# A minibinder against a Campylobacterales cytochrome c domain-containing protein

## The starting interface

The starting design is a 63-residue helical minibinder that rests its second and third helices against the target, a cytochrome c domain-containing protein from Campylobacterales.

Starting design: GIDEKIEMLEEIERTNDRFSKKYIKEILKILRELKKSGQANKKPNERLYSIADIMIALYYQQQ

Target: MMRFLLTCNVFLFLSFTPLLSEDFISKMEYAKMLYSNPRGIGCNKCHGEKAEGAIISKYISRGKEVTLSAPAITSVSKERFSQALTSQHKVMPTYFLTWQEIDSLYYYVSSEVKK

Predicted complex (target, then binder):
Amino acid sequence: MMRFLLTCNVFLFLSFTPLLSEDFISKMEYAKMLYSNPRGIGCNKCHGEKAEGAIISKYISRGKEVTLSAPAITSVSKERFSQALTSQHKVMPTYFLTWQEIDSLYYYVSSEVKK
Amino acid sequence: GIDEKIEMLEEIERTNDRFSKKYIKEILKILRELKKSGQANKKPNERLYSIADIMIALYYQQQ
């Protein structure tokens, strides 16, 4: 009698625990996901997977080589980072981000400096 | 290829409401220069092509 009740409780507990674990997203995991797809073209497509900067294109214009690059953003101040995300740019998309989203993005890119 | 990306982005520039026309025009300008110089599909242009492909995919998702 009591052994069946204990088995039933353990069974229910096991069923519950995996679902809760799988639904939990860490602050860093959320930040990385947002960095990769903030509402369209991910930051990683231009700035690199670790915000290290990257060359987007090299092309010839009027007989001269032009390099279009996205800079490294791992060492940028929070103020400059926020300003870049809220300002209009020619080749960087303008996003409509909340303060929480901007904070999350900054958390991700600033954490890459420590690596 | 690059001709196909240019054609599709020109359609998107005319019809889309998701990306600014200024941003699309800048991407198209670079793609046209790459085509003109015979440098299509050369590294280090793969990020530009990825951006173009994502814009195209997002456009058709909204259809």

On binder helix 2, Y23 lies against target I41, V91 and P93, while I30, E33 and L34 gather around Y59 on a target strand. Binder N45, in the following loop, hydrogen-bonds to target S57 and the K58 backbone. On helix 3, R47 bonds to the backbone of target N44 and K45, L48 pairs its backbone with that of target I56, and I51 covers target I41 and C46.

All structures and binding changes here come from a computer model that assesses predicted interfaces, and none is measured. Each design is made from, and compared with, the best so far, called the incumbent. Edits always refer to the binder.

## Helix 2 and the connecting loop

Design 1 combines Y23F and P44Y, and computed binding goes up. Without its hydroxyl, the ring at 23 keeps target I41, V91 and P93 and adds M92, while its backbone bonds to that of target K90. Phenylalanine plausibly suits this largely nonpolar patch. Y44 touches target K58 as the proline did, though neither edit is tested alone. Both are carried forward.

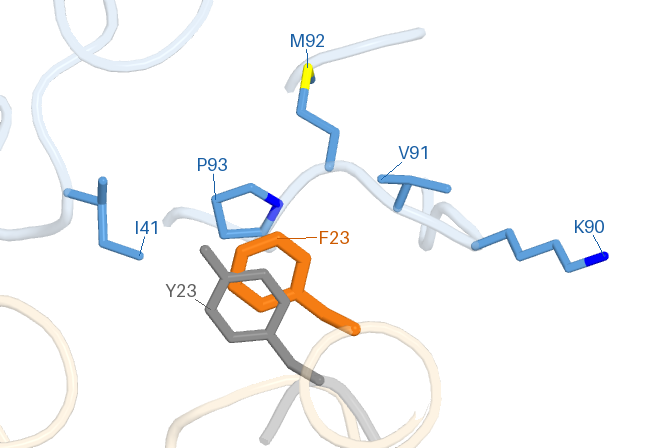
Y23F beside target I41, K90, V91, M92 and P93, with the old side chain gray, the new one orange and target residues blue. Dashes in these pictures mark polar contacts in a single prediction; some don't hold up in repeat predictions, and the text doesn't count them.

Design 2, with K22D, Y44G and L48I, ranks about level with the incumbent. D22 only grazes target K90, G44 forms a backbone hydrogen bond with target K58, and I48 preserves the leucine's contacts with target I56 and S57. The tyrosine at 44 therefore seems dispensable. The incumbent stays.

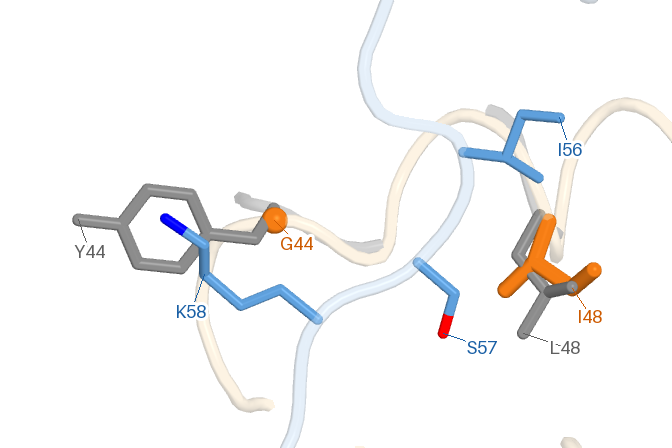
L48I and Y44G near target I56, S57 and K58.

## Helix 3 and the target helix

Design 3 carries R18S, E33R and I51V and is predicted to impair binding severely. Valine, one carbon shorter than isoleucine, scarcely reaches target I41 and C46, which may leave this nonpolar spot underfilled. S18 gives up only a marginal contact. R33 still meets target Y59 but loses S61 and reverses the charge, so the cause may be shared.

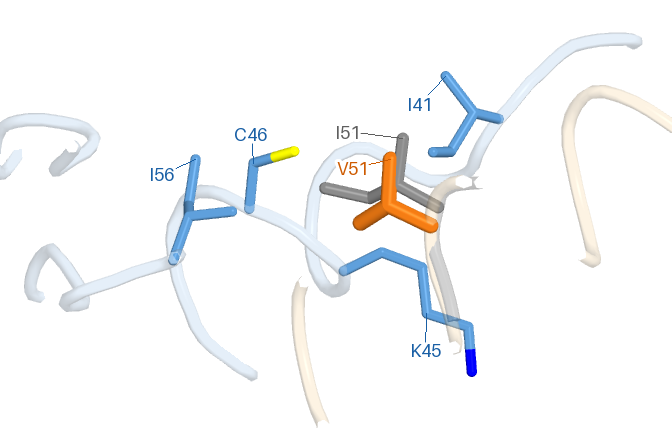
I51V with target I41, K45, C46 and I56.

With R18Y, E33Q and R47Q, design 4 ranks far worse. The model finds no reliable placement for it, so its contacts cannot be read. In the incumbent, R47 bonds to the backbone of target N44 and K45 and lies along A54 and I56. A shorter, neutral glutamine would be unlikely to do all of this.

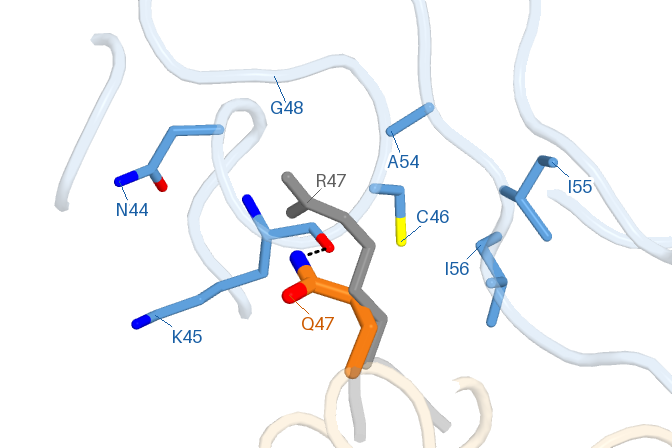
R47Q with target N44, K45, A54 and I56.

Design 5 pairs E26R with R47K, and predicted affinity is much lower. Lysine keeps the charge, the bond to target K45 and the contact with I56, but loses N44 and A54. Arginine's broad guanidinium group can donate hydrogen bonds to several backbone carbonyls at once, which may matter more than charge alone. R26, now touching target L68, could also contribute to the drop. R47 is retained.

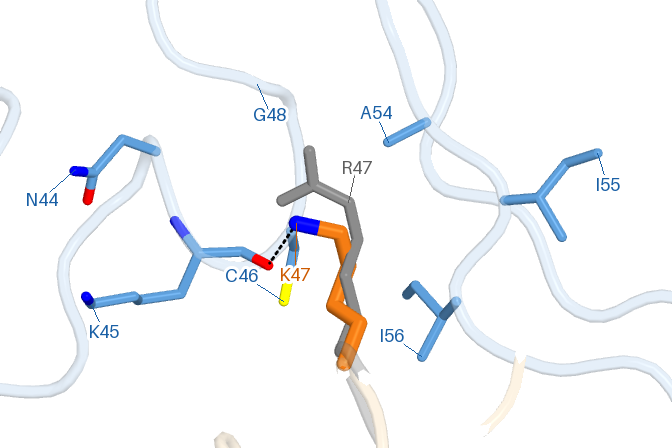
R47K with target N44, K45, A54 and I56.

## The target strands and their surroundings

Design 6 introduces I30W, L34V and Y44H, leaving computed binding essentially unchanged. Where isoleucine touched only target Y59, tryptophan spreads over S57, Y59, V66, T67 and L68. V34 and H44 keep their predecessors' partners, while binder K22 and N45 lose some packing. The wider footprint brings no net gain in this combination, and the edits are dropped.

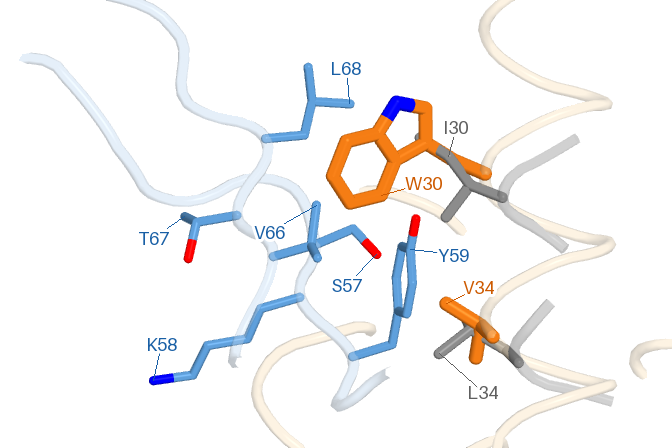
I30W and L34V against target S57, Y59, V66, T67 and L68.

In design 7, I30F, Y44G and I54S are together predicted to stabilize the complex. F30 covers the same target residues as the tryptophan, and binder E26 now reaches target L68. G44 only skims the strand, and S54 keeps target K45 but releases I41. A flat ring lying across the strands is the likeliest source of the gain, although the contacts do not show why this design outranks the tryptophan one. It becomes the incumbent.

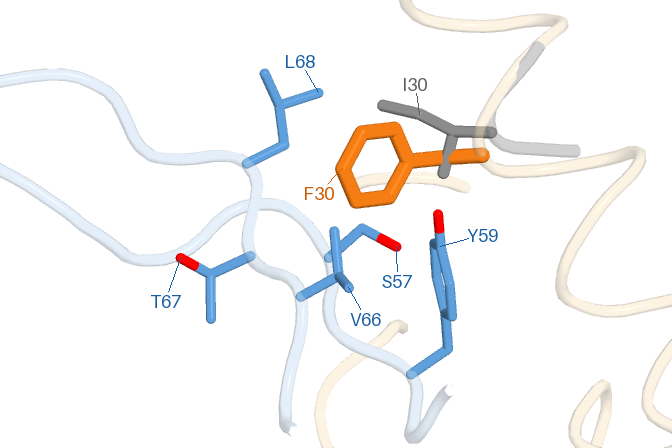
I30F over target S57, Y59, V66, T67 and L68.

Computed binding goes up when design 8 adds D17S, L48I and M55E. The edited sites explain little: position 17 has no persistent contact before or after, I48 keeps target I56 and S57, and E55 touches target I41 as methionine did. The gains lie elsewhere, with binder F19 settling on target T94 and bonding to it through the backbone, and F23 reaching target C46. The effect may be indirect. All three edits are kept.

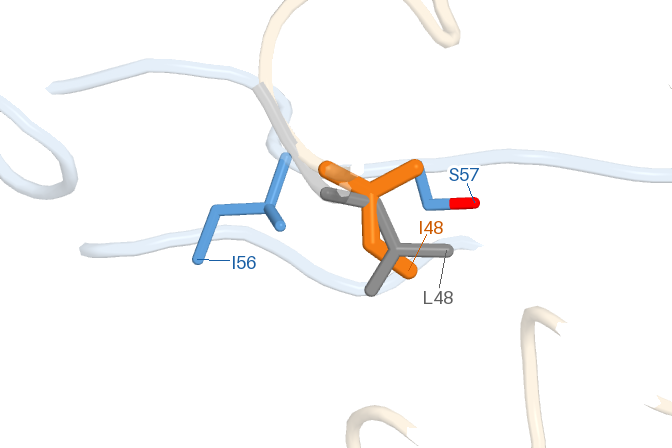
L48I beside target I56 and S57.

Design 9, bearing Q39M and L58M, ranks worse. M39 still lies on target Y59 and I60 but cannot make the glutamine's hydrogen bond to the I60 backbone, and nearby binder K42 loses target K58 and Y59. M58 retains target G40 and I41, so the missing polar link is the more visible cost.

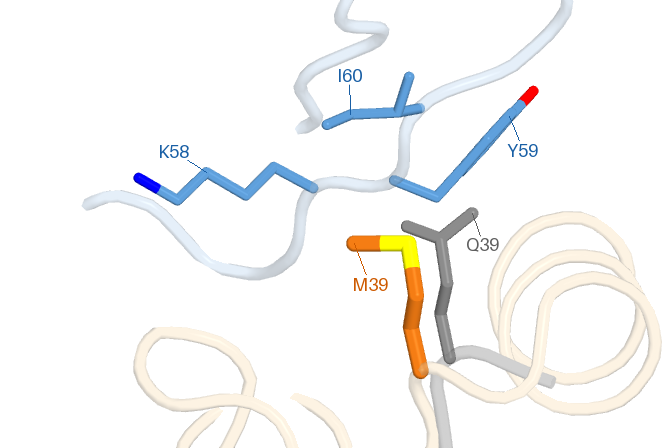
Q39M beside target K58, Y59 and I60.

## The target loop around P93

Design 10 combines F19L, F23T and K42E and is predicted to destabilize the complex greatly. Threonine gives up the ring's hold on target I41, C46, V91 and P93. L19 still touches target T94 but loses the backbone bond and Q88, and E42 leaves the target strand. The binder shifts as a whole, suggesting that the rings help set its position.

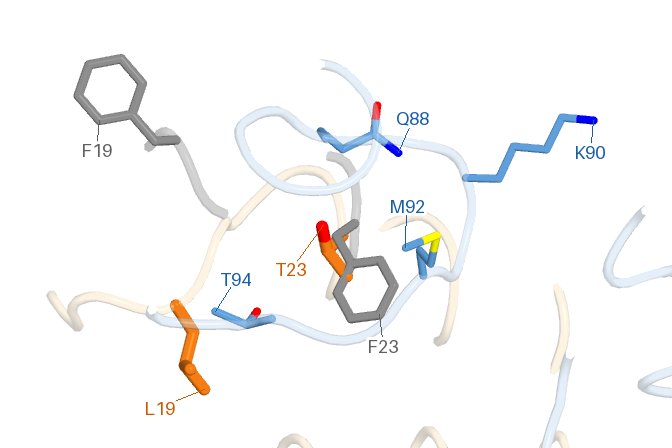
F23T and F19L near target Q88, K90, M92 and T94, with the old binder laid onto the new pose.

For design 11, with F19Y and F23Y, predicted affinity is about the same. Y19 keeps the bond to target T94 and trades Q88 for F96. Y23 lies on target M92 and P93, away from I41, C46 and V91. Aromatic character thus appears more important here than the hydroxyl, which cautions against crediting Y23F alone in design 1. The incumbent keeps both phenylalanines.

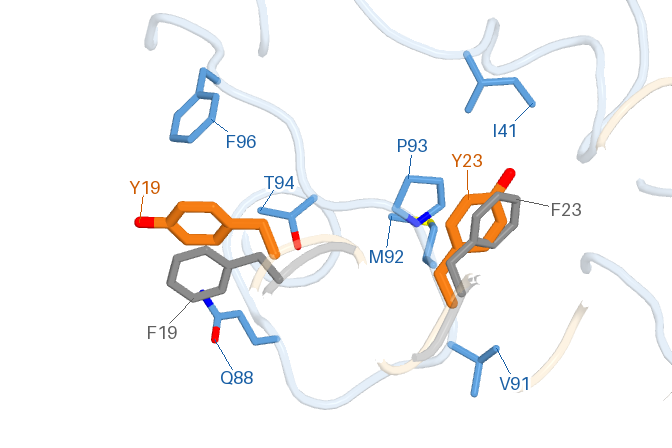
F23Y and F19Y with target I41, V91, M92, P93, T94 and F96.

## The strand face and its flanks

Design 12 makes the edits F30L, E33S and N45Y, and computed binding goes down sharply. Leucine reaches only Y59 of the target patch that F30 covered. Y45 loses the asparagine's hydrogen bonds to target S57 and K58, and a new bond from S33 to the target I60 backbone does not compensate. Both nonpolar coverage and polar attachment to the strand are reduced.

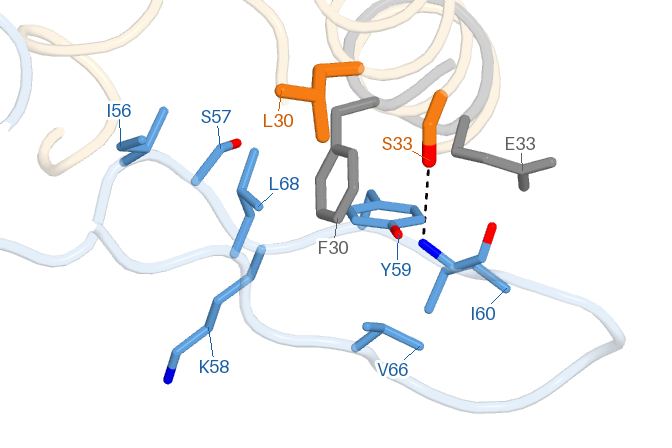
F30L and E33S with target S57, Y59, I60, V66 and L68.

F30V and I51M, in design 13, are predicted to impair binding. Valine likewise touches only target Y59, and binder E26 loses target L68. M51 keeps target I41, C46 and I56, giving up only K45. With position 51 still largely engaged, the missing ring is the more probable cause.

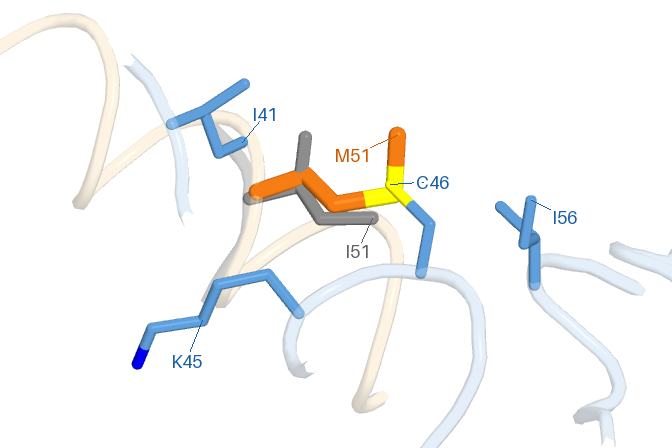
I51M among target I41, K45, C46 and I56.

Design 14, with E26Q, K42A and S54Q, ranks no better or worse than the incumbent. Q26 keeps target L68 and V91, so the negative charge seems unnecessary there. A42 loses target K58 and Y59, while Q54 adds target K45 and a bond to the G42 backbone. These changes may be minor or may cancel, and none is adopted.

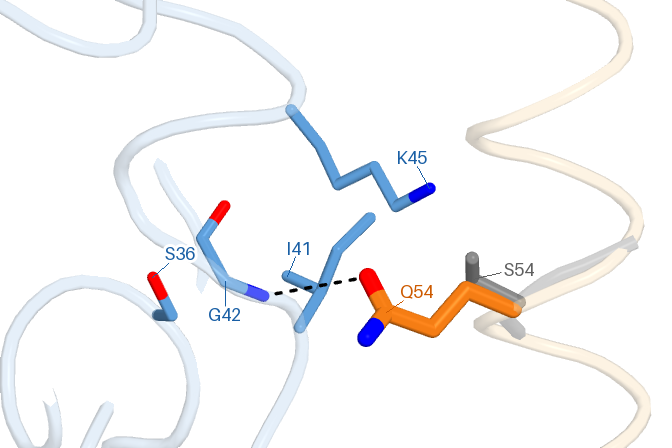
S54Q near target I41, G42 and K45.

Design 15 brings together K22I, F30L and L34F, with much lower predicted affinity. I22 gains a firmer hold on target Q88 and K90, and F34 on target Y59, but L30 again forfeits target S57, V66, T67 and L68. Binder F19 also loses its bond to target T94. A ring one helical turn away apparently cannot replace the one at 30.

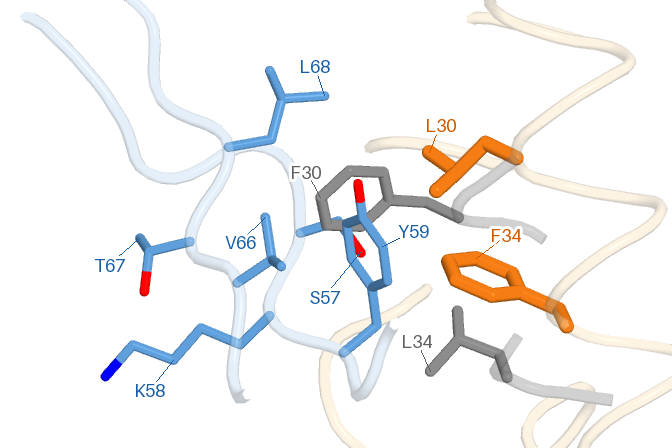
F30L and L34F against target S57, Y59, V66, T67 and L68.

Design 16 contains E26S, E33W and N45G and ranks far worse. No dependable binding arrangement emerges, so any explanation rests on the incumbent's contacts. Serine is probably too short to bridge target L68 and V91, glycine lacks the amide that bonds to the target strand, and tryptophan puts considerable bulk beside target Y59.

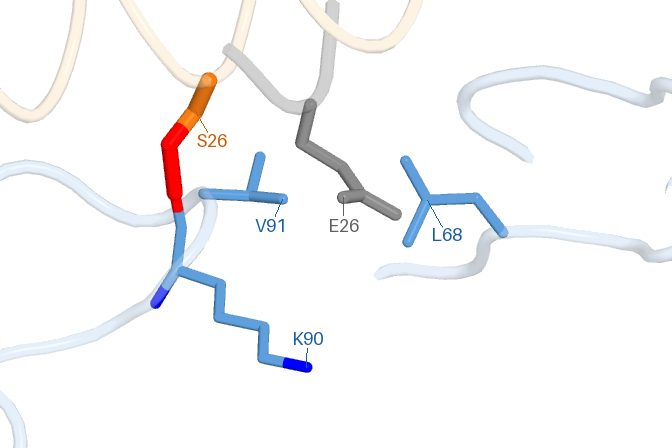
E26S with target L68, K90 and V91.

In design 17, I48F and Y49D are predicted to destabilize the complex substantially. F48 keeps the backbone pairing with target I56 and even adds L68, while position 49 stays out of regular contact. However, binder E26 loses target L68, F23 loses target C46, and F19 loses its bond to target T94. The larger ring may crowd the interface, or the buried or exposed surroundings of 49 may disfavor aspartate; the contacts do not settle this.

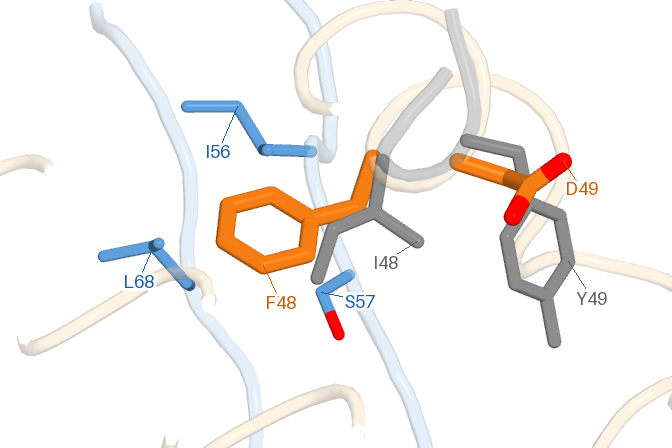
I48F and Y49D, with target I56, S57 and L68.

Computed binding goes down steeply for design 18, which has F23N and E33D. Both new residues make hydrogen bonds, N23 to target T94 and the M92 backbone, and D33 to target Y59 and S61. Yet the nonpolar contacts at 23 vanish and the binder shifts, as it did with threonine there. Added polar bonds appear to be a poor exchange for the ring.

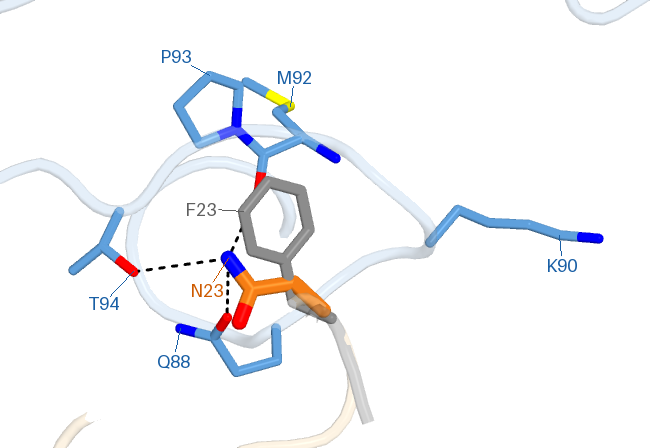
F23N near target Q88, K90, M92, P93 and T94, with the old binder laid onto the new pose.

Design 19, carrying K29F, L34E and L58S, is predicted to impair binding heavily. F29 gains packing against target Y59, and E34 remains as peripheral as the leucine was. S58 loses target G40 and I41, while binder F19 leaves target T94 and F30 loses target V66. Replacing two leucines with polar residues may both uncover target I41 and loosen the binder's own helical packing.

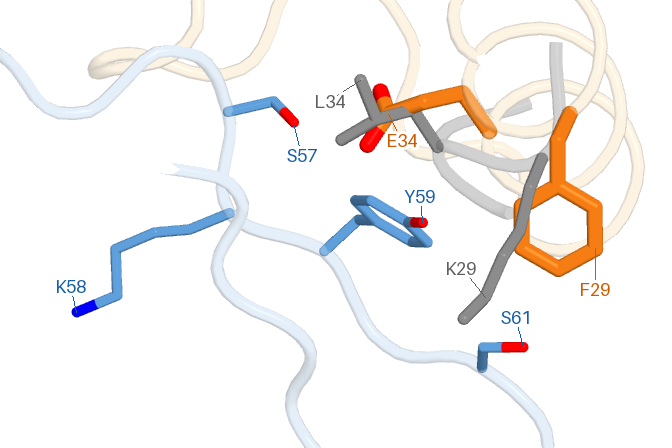
L34E and K29F near target S57, K58, Y59 and S61.

## The resulting complex

Design 8 is the best overall. It differs from the start by D17S, Y23F, I30F, P44G, L48I, I54S and M55E, ranks far better, and has a confidently predicted interface.

Final design: GIDEKIEMLEEIERTNSRFSKKFIKEILKFLRELKKSGQANKKGNERIYSIADSEIALYYQQQ

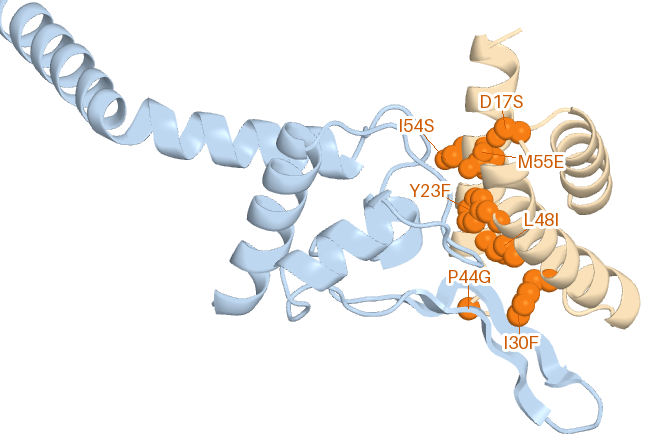
The whole final complex, with the target pale blue, the binder pale orange and side chains that differ from the start as orange spheres.

## What the target wants

The predictions favor aromatic rings along binder helix 2: phenylalanine or tyrosine at 19 and 23, against the target's P93 and T94 loop, and phenylalanine at 30, across the strand face from Y59 to L68. On helix 3 they favor isoleucine at 51 and leucine at 58, both covering target I41, and leucine or isoleucine at 48 beside target I56. The preferred polar links are from binder R47 to the backbone of target N44 and K45, and from the amides of binder N45 and Q39 to the target strand between S57 and I60. Binder positions 44 and 54 appear more permissive, and 26 accepts glutamate or glutamine.

The predictions disfavor small polar residues at 23, aliphatic residues in place of the ring at 30, shorter side chains at 51 and 58, and replacement of R47 or N45. Every design that changes binder E33 also ranks far worse, though always alongside another plausible cause, so glutamate is the cautious choice. Because the edits come in groups, these preferences are inferences, best supported at 23 and 30.